Student: The target is a DUF4288 domain-containing protein from Streptomyces.

Target sequence: MSEWYVLVETNNGWSDGNWLLHDKVHVAGGREQAVARAEELTRSNVERRTGDDPHRGHLVFRTSETSWLLEFTKSRWSEPFDHATEDSSYARISVAELISSAEARPVERPAPEKGRLRRAFGG

Starting nanobody sequence: QLQLVESGGGLVQAGGSLRLSCTASGSYIYIGWFRQGPGKEREFVAYIYASSGKTYYADSVKGRFTISRDNAKNTLYLQMNSLKSEDTAVYYCAAFTYDGDDLQAVWGKGTRVTVSS

Predicted structure:
């Protein structure tokens, strides 16, 4: 059985920023339904991140038939700068088929370390 | 914590060159150089955007100064060419982050550059 997801990854754009898997959105149906959901998520992310704020911007790149890179920008003015500065953050949205899964069973509480007390008293 | 360690200042003849270094440990969004000349306010020189590597320069240094970063060494450089007496200043490395909408800055102690005629 094919299971389709939209993956949403984010990166805050800092010097030590990493791509993090923010969301795995399960999509009922097939690949076409997942692409439609990914396009919807792309639009909603743009609206949520920029809205109607004239000092926030975005770029949306379609990087393949099933993947998008989003860049969100914000213009600011703060000392000690004598001009407006701009910072960016990023999202990647992609369609993915789940091809393998296994749940990790929770570990059981480790047993107390047996024999240490016996060794100390009984030798 | 973000820490900045500067080096490379000195005395140089007009028309000469000098390279400043700043080792940065920690996270930031921008890192760059500011300077303060005698009797002047601190002014922006150049910065580099951490994620993209985009650079921005003050008009007074465009074409003469080059900012760069070696990510493997966490080191920021300012290559200063065609130096003029007007470039005499204490040069500060500075790194910036945000706390919400508030810009936060960490400053180096500065390194003196003197350009003689």
């Amino acid at each position: 059985m094919s299971e389709w997801y939209v993956l949403v990854e984010t990166n805050n754009g800092w010097s030590d920023g990493n791509w993090l898997l923010h969301d795995k959105v399960h999509v009922a149906g097939g690949r076409e339904q997942a692409v439609a959901r990914a396009e919807e998520l792309t639009r909603s992310n743009v609206e949520r991140r920029t809205g109607d704020d004239p000092h926030r911007g975005h770029l949306v790149f379609r990087t393949s038939e099933t993947s998008w890179l989003l860049e969100f920008t914000k213009s600011r003015w703060s000392e000690p700068f004598d001009h407006a500065t701009e910072d960016s953050s990023y999202a990647r949205i992609s369609v993915a088929e789940l091809i393998s899964s296994a749940e990790a069973r929770p570990v059981e509480r480790p047993a107390p370390e047996k024999g240490r007390l016996r060794r100390a008293f009984g030798g | 914590q973000l820490q900045l360690v500067e080096s490379g200042g000195g005395l140089v003849q007009a028309g000469g060159s000098l390279r400043l270094s700043c080792t940065a440990s920690g996270s930031y969004i921008y890192i760059g150089w500011f300077r303060q000349g005698p009797g002047k306010e601190r002014e922006f020189v150049a910065y580099i955007y951490a994620s993209s590597g985009k650079t921005y320069y003050a008009d007074s240094v465009k074409g003469r100064f080059t900012i760069s970063r070696d990510n493997a060494k966490n080191t920021l450089y300012l290559q200063m060419n065609s130096l003029k007496s007007e470039d005499t200043a204490v040069y500060y490395c500075a790194a910036f982050t945000y706390d919400g909408d508030d810009l936060q800055a960490v400053w180096g102690k500065g390194t003196r550059v003197t350009v003689s005629s």

Tutor: All the structures and binding effects we discuss are computed predictions, not laboratory measurements.

Student: Numbering sequentially along each chain, what do the binder mutations p.Tyr49Phe and p.Thr97Val do?

Tutor: The design ranks lower than the start, which remains our working design. Binder Tyr49 lies along target strand residues Glu86 to Ser88 and hydrogen-bonds to the Ser88 backbone, while Thr97 touches target Trp14. Each mutation removes a hydroxyl, but the variant has no reliable predicted placement to show which loss matters.

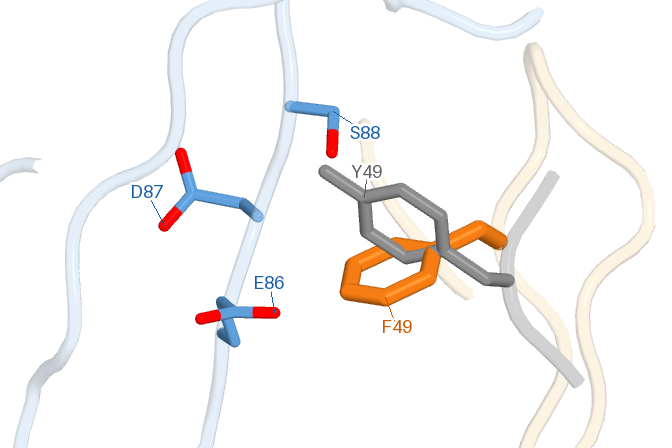
Binder p.Tyr49Phe, with the old side chain in gray, the new in orange, and target Glu86, Asp87 and Ser88 in blue. Throughout, dashed lines are the polar contacts of just the one model drawn; the description keeps to bonds found in a majority of the models.

Student: What about p.Tyr28Gln with p.Ser51Asn?

Tutor: It underperforms in silico. Binder Tyr28 rests on target Ser15 and pairs with its backbone, and Ser51 hydrogen-bonds to target Tyr90 and the Gly13 backbone. The larger asparagine may crowd that spot, though the new complex is too uncertain to tell.

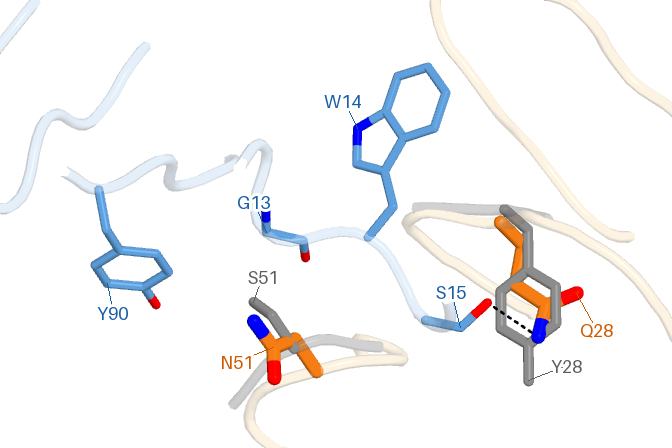
Binder p.Tyr28Gln and p.Ser51Asn with target Gly13, Trp14, Ser15 and Tyr90.

Student: And p.Tyr49His with p.Asp101Pro?

Tutor: By the model, this one is less likely to bind. Binder Asp101, in the CDR3 loop, forms salt bridges with target Lys74 and Arg76, which proline cannot do. Histidine also alters the ring lying against target Glu86 to Ser88. Without a trustworthy pose, either could be responsible.

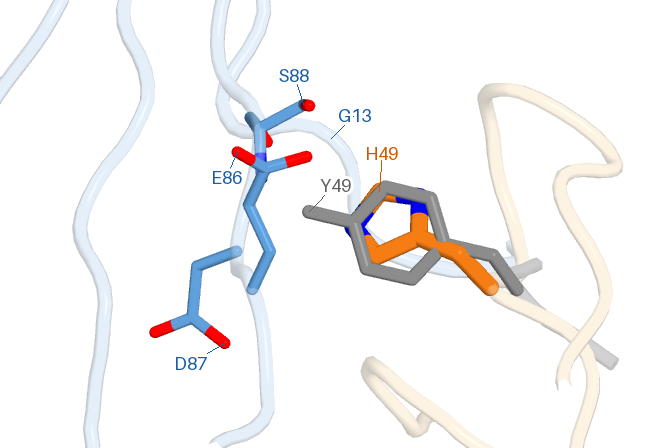
Binder p.Tyr49His with target Gly13, Glu86, Asp87 and Ser88.

Student: How do p.Phe96Arg and p.Tyr98Gly fare?

Tutor: They rank lower. Binder Phe96 sits against Pro80 and Phe81 in a target loop, and Tyr98 contacts target Arg76 and Asp87. The new contacts are unresolved, but placing a charge by a nonpolar patch while deleting a nearby ring plausibly costs packing.

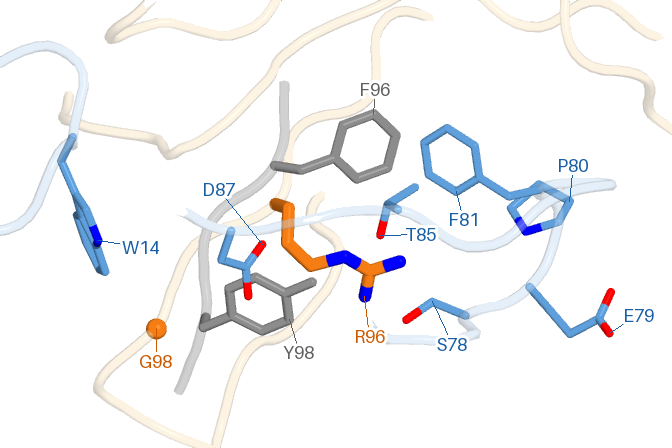
Binder p.Phe96Arg and p.Tyr98Gly with target residues including Trp14, Pro80, Phe81 and Asp87.

Student: What happens with p.Tyr28Val and p.Ile29Val?

Tutor: The pair underperforms the working design in silico. In the binder's CDR1 loop, Tyr28 leans on target Ser15 and Ile29 on target Trp14. Shorter valines might cover these less well, although no dependable pose confirms it.

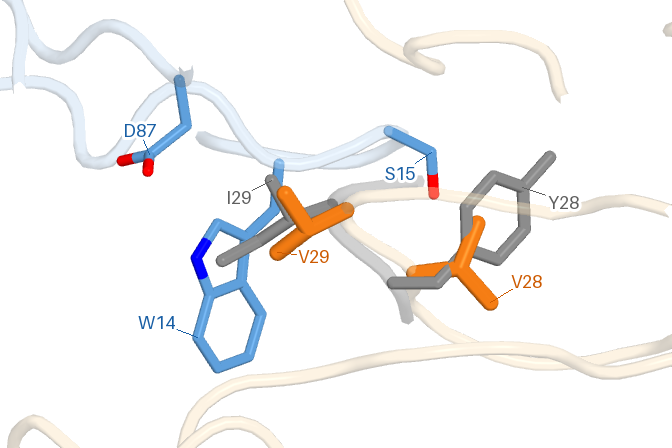
Binder p.Tyr28Val and p.Ile29Val with target Trp14, Ser15 and Asp87.

Student: And p.Tyr30Arg together with p.Leu103Lys?

Tutor: Binding becomes less likely, by the model. Binder Tyr30 lies across target Thr85 to Asp87, and Leu103 meets target Ser78 and Phe81. Flexible, charged side chains may replace that packing poorly despite the acids nearby, but where they would settle is unclear.

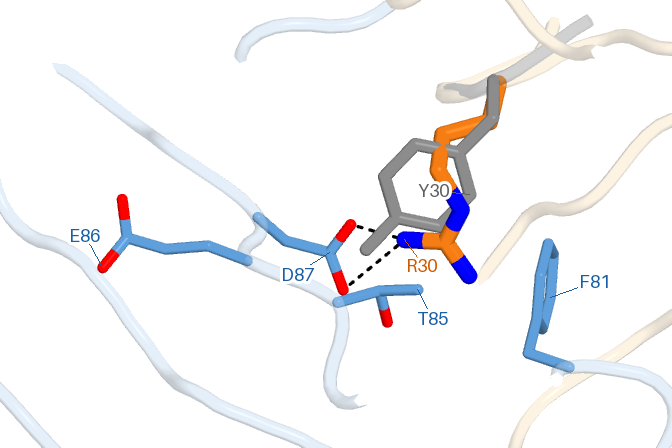
Binder p.Tyr30Arg with target Phe81, Thr85, Glu86 and Asp87.

Student: What do p.Ala50Trp and p.Phe96Trp give?

Tutor: A design that ranks far lower. Binder Ala50, in CDR2, fits against target Ser15, and Phe96 against target Pro80 and Phe81. Tryptophan may be too bulky at either site. That is an inference, since the model cannot place this variant with confidence.

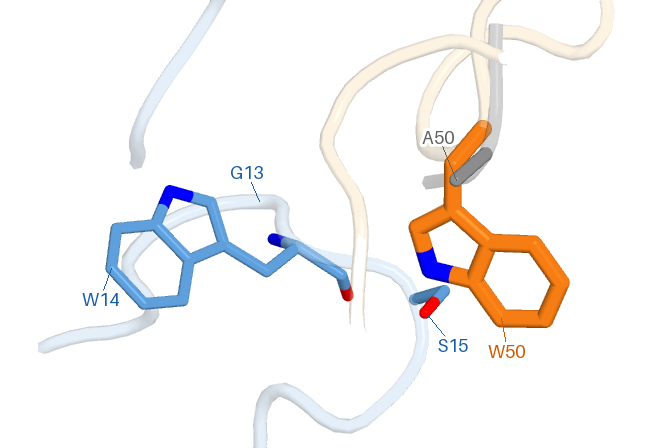
Binder p.Ala50Trp with target Gly13, Trp14 and Ser15.

Student: How about p.Gly26Arg and p.Gly100Pro?

Tutor: They underperform by a wide margin in silico. Binder Gly26 only grazes target Ser15, as Gly100 does target Arg76, and no convincing new pose emerges, so contacts do not explain it. Glycine permits unusual backbone angles, which these binder loops may need.

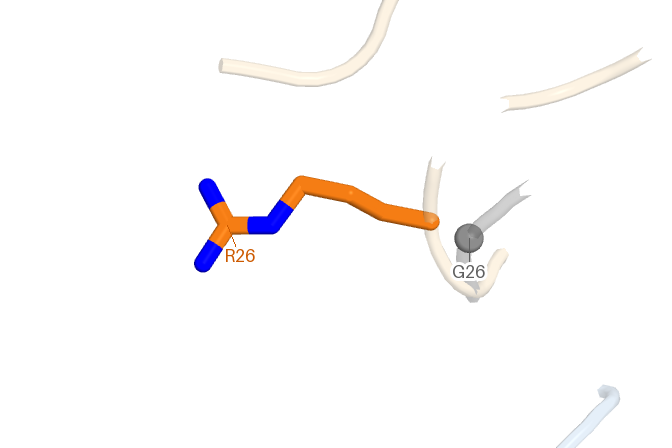
Binder p.Gly26Arg, with no target residue near enough to draw.

Student: What is the effect of p.Tyr28Arg with p.Tyr98Asp?

Tutor: The model makes it much less likely to bind. The binder gives up the tyrosine at target Ser15 and the one against target Arg76 and Asp87, gaining a charge at each position. Its placement is uncertain, and neither mutation can be blamed alone.

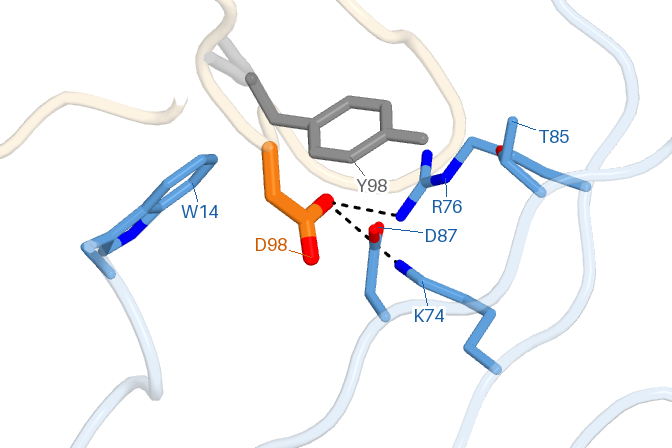
Binder p.Tyr98Asp with target Trp14, Lys74, Arg76, Thr85 and Asp87.

Student: And p.Tyr28Asp with p.Thr97Trp?

Tutor: That ranks lower. Binder Tyr28 and Thr97 meet the same target loop, at Ser15 and Trp14 respectively. Losing one ring and inserting a larger one elsewhere could upset the fit around that loop, but the predicted complex is too doubtful to say.

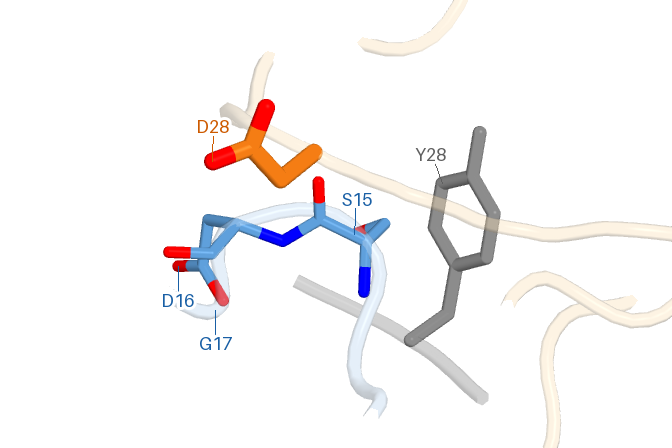
Binder p.Tyr28Asp, laid onto the working design's pose, with target Ser15, Asp16 and Gly17.

Student: Where do p.Tyr56Asn and p.Phe96Val land?

Tutor: Far lower in the ranking. Binder Tyr56 rests on target His83, and Phe96 on target Pro80 and Phe81. Both replacements are smaller and not aromatic, so this target loop may be left poorly covered, though there is no firm pose to inspect.

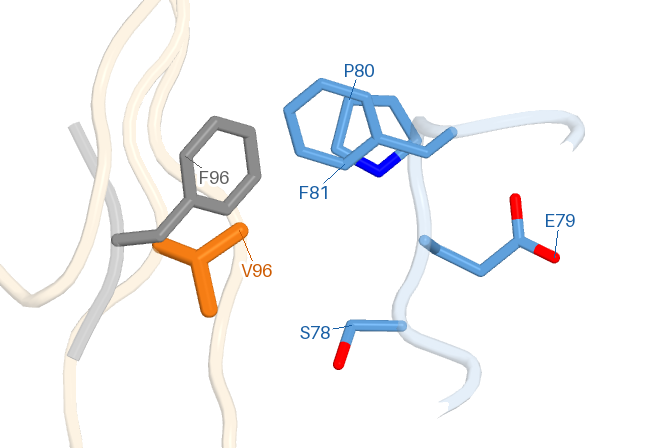
Binder p.Phe96Val with target Ser78, Glu79, Pro80 and Phe81.

Student: What about p.Ser27Asn and p.Tyr56Leu?

Tutor: The design ranks about level, so the start stays the working design. Where binder Ser27 simply touches target Asp16, Asn27 hydrogen-bonds to Ser15 and Asp16 and reaches Trp14. However, binder Leu56 hardly reaches target His83, and Tyr49 shifts its hydrogen bond from the target's Ser88 backbone to that of Glu86. Gains and losses may cancel.

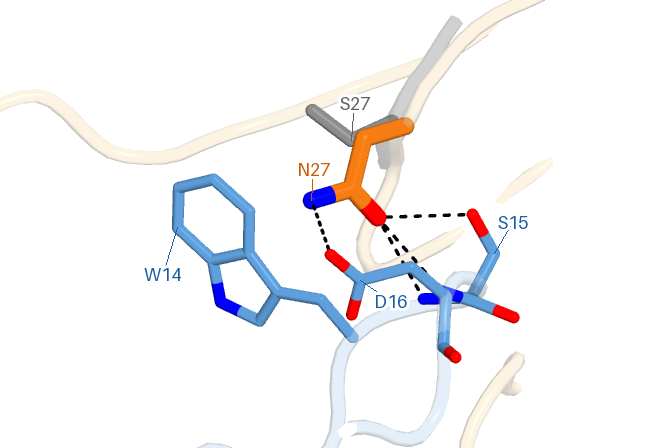
Binder p.Ser27Asn with target Trp14, Ser15 and Asp16.

Student: How do p.Tyr49Asn and p.Ser51Gly fare?

Tutor: They rank far higher, and both enter the working design. Binder Asn49 gives up the tyrosine's packing along the target strand and hydrogen-bonds to the Glu86 backbone. Binder Gly51 loses serine's contacts with target Tyr90 but pairs backbone to backbone with target Gly13, and Ile29 gains contact with target Asp87. Smaller residues may let CDR2 sit closer, though the credit belongs to the pair.

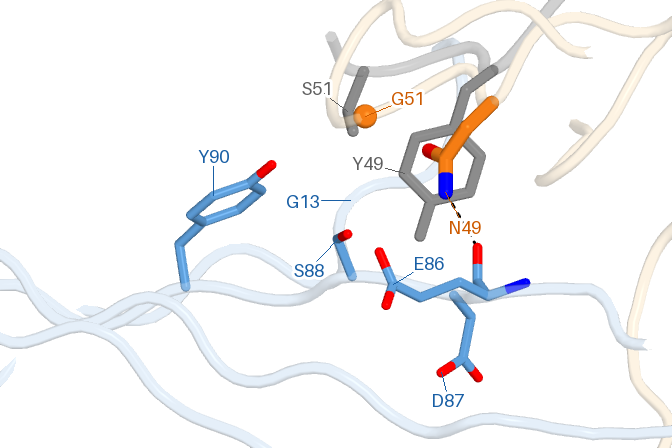
Binder p.Tyr49Asn and p.Ser51Gly with target Gly13, Glu86, Asp87, Ser88 and Tyr90.

Student: What do p.Thr97Ile and p.Tyr98Asp do on that background?

Tutor: The design outperforms it in silico, and both are kept. Binder Ile97 meets target Trp14 as threonine does, but offers the ring more nonpolar surface. Binder Asp98 turns packing against target Arg76 into a salt bridge, although it sits near the like-charged target Asp87, and binder Asp101 loses its own bridge to Arg76. The aspartate therefore looks like a mixed bargain, and its separate effect is unknown.

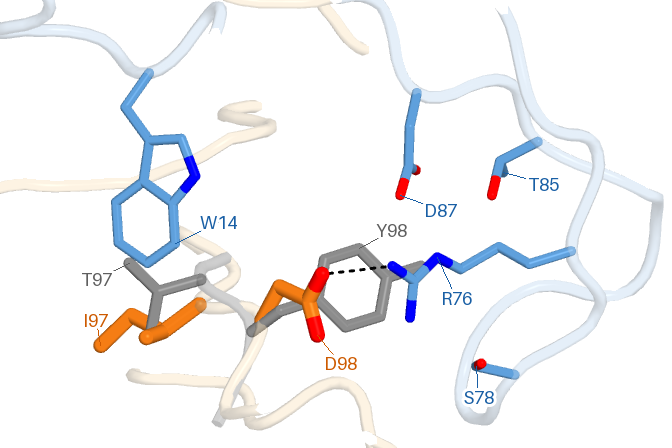
Binder p.Tyr98Asp and p.Thr97Ile with target residues including Trp14, Arg76 and Asp87.

Student: And p.Ala50Phe with p.Ser52Ile?

Tutor: Binding is far less likely by the model, so neither is kept. Binder Phe50 adds target Trp14 to alanine's contact with Ser15, but Ile52 loses the backbone hydrogen bond to target Tyr90. The bonds from binder Gly51 to target Gly13 and from Asn49 to target Ser88 also disappear. The extra bulk may push CDR2 out of position.

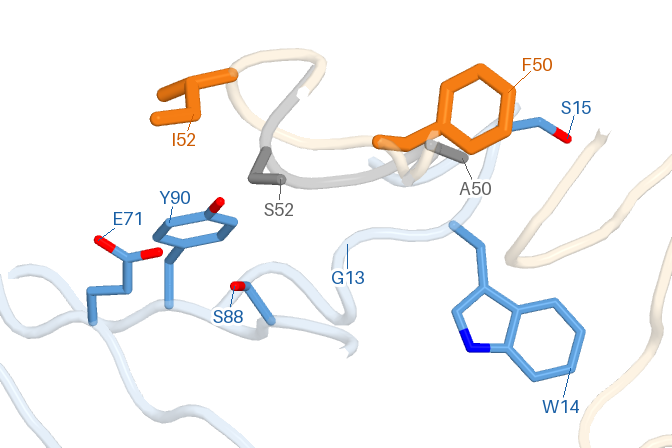
Binder p.Ala50Phe and p.Ser52Ile with target residues including Gly13, Trp14, Ser15 and Tyr90.

Student: What happens with p.Tyr30Leu and p.Asp98Leu?

Tutor: This ranks higher and becomes the working design. Binder Leu30 still lies against target Thr85 and Asp87, without tyrosine's hydrogen bonds. Binder Leu98 trades the salt bridge for packing against target Trp14 and Arg76, and removes the negative charge beside Asp87. Binder Ile29 and Asn49 also come into contact with target Asp87. Nonpolar fit seems to be worth more here than the polar bonds given up.

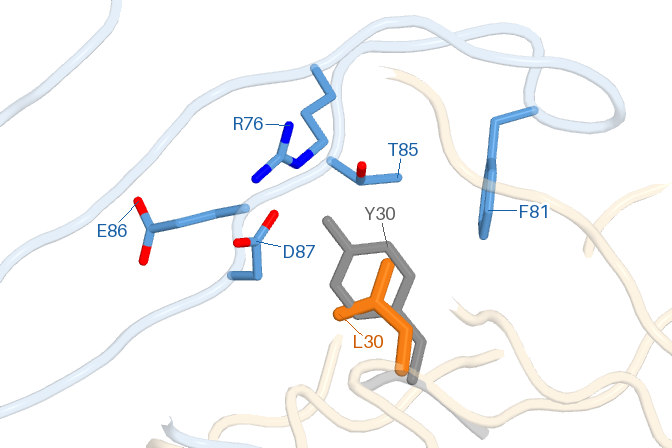
Binder p.Tyr30Leu with target Arg76, Phe81, Thr85, Glu86 and Asp87.

Student: How about p.Leu30Phe and p.Leu98Ser?

Tutor: They underperform heavily in silico, and the leucines stay. Binder Ser98 hydrogen-bonds to target Arg76 but loses leucine's packing there and on Trp14. Binder Phe30 touches target Glu86 as well as Thr85 and Asp87, while Ile29 and Asn49 lose contact with that aspartate. The ring may disturb its neighbours, or serine may leave a gap.

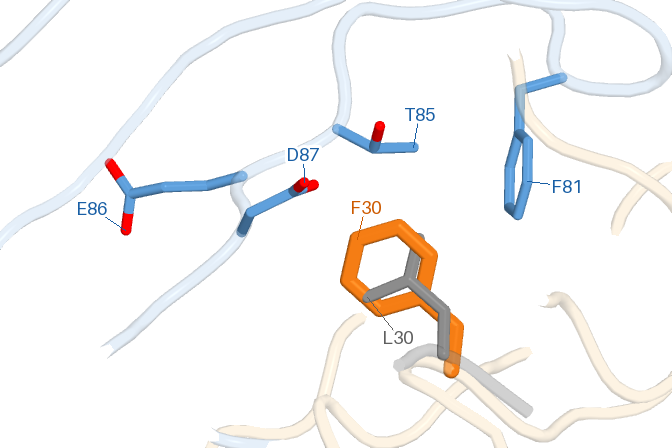
Binder p.Leu30Phe with target Phe81, Thr85, Glu86 and Asp87.

Student: And p.Tyr47Val with p.Ala50Tyr?

Tutor: It ranks far lower and is set aside. Binder Val47 still touches target Phe81 but loses tyrosine's contact with Thr85 and its hydrogen bond to the Glu86 backbone. Binder Tyr50 reaches target Trp14 and bonds to the Ser15 backbone, yet Gly51 again loses its pairing with target Gly13. Every design with a large ring at position 50 falls sharply, which suggests limited room, though each carries another mutation.

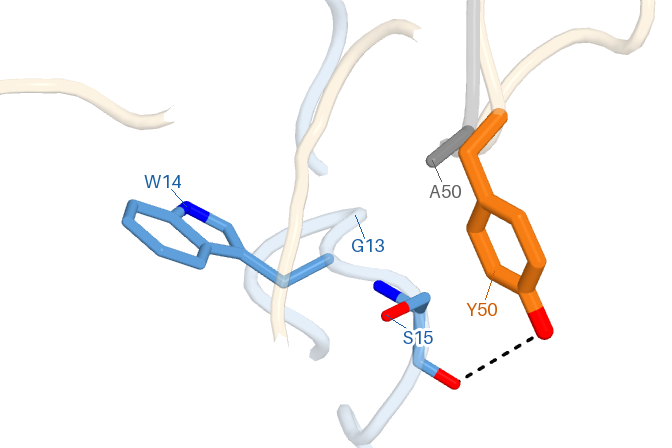
Binder p.Ala50Tyr with target Gly13, Trp14 and Ser15.

Student: Which design is best overall?

Tutor: The one carrying p.Tyr30Leu, p.Tyr49Asn, p.Ser51Gly, p.Thr97Ile and p.Tyr98Leu relative to the start. It ranks far higher than the start, and its interface is predicted with confidence.

Its sequence: QLQLVESGGGLVQAGGSLRLSCTASGSYILIGWFRQGPGKEREFVAYINAGSGKTYYADSVKGRFTISRDNAKNTLYLQMNSLKSEDTAVYYCAAFILDGDDLQAVWGKGTRVTVSS

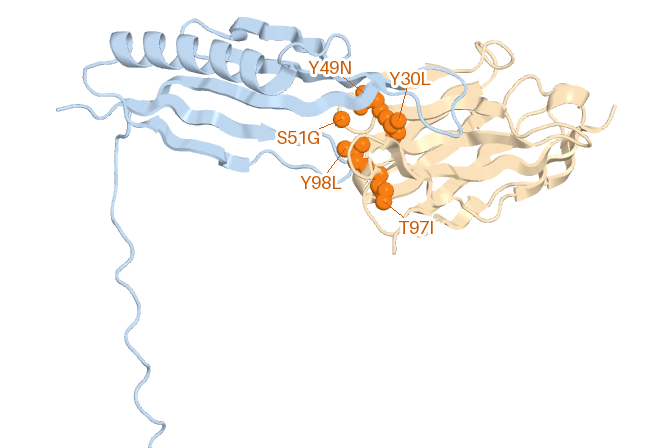
The whole final complex, with the target pale blue, the binder pale orange and the side chains that differ from the start as orange spheres.

Student: So what does this target want from a binder?

Tutor: At the target's Gly13 to Asp16 loop, the predictions favor backbone pairing through binder Tyr28 and Gly51, a small Ala50, and aliphatic Ile29, Ile97 and Leu98 around target Trp14. Along the target's Thr85 to Ser88 strand, they favor leucine at binder position 30, with Tyr47 and a compact, polar Asn49 hydrogen-bonding to the Glu86 backbone. Target Pro80 and Phe81 take an aromatic cover from binder Phe34, Phe44, Tyr47, Phe96 and Trp107, while target Arg76 meets binder Leu98, Leu103 and the Asp101 backbone.

The predictions argue against large rings at binder position 50, replacing Tyr28 or Phe96, changing Gly26 and Gly100 together, and shrinking position 98 to glycine or serine. Because the mutations come in pairs, each single-position preference is an inference. Overall, the model favors a close backbone fit and nonpolar packing over added bulk or extra side-chain hydrogen bonds.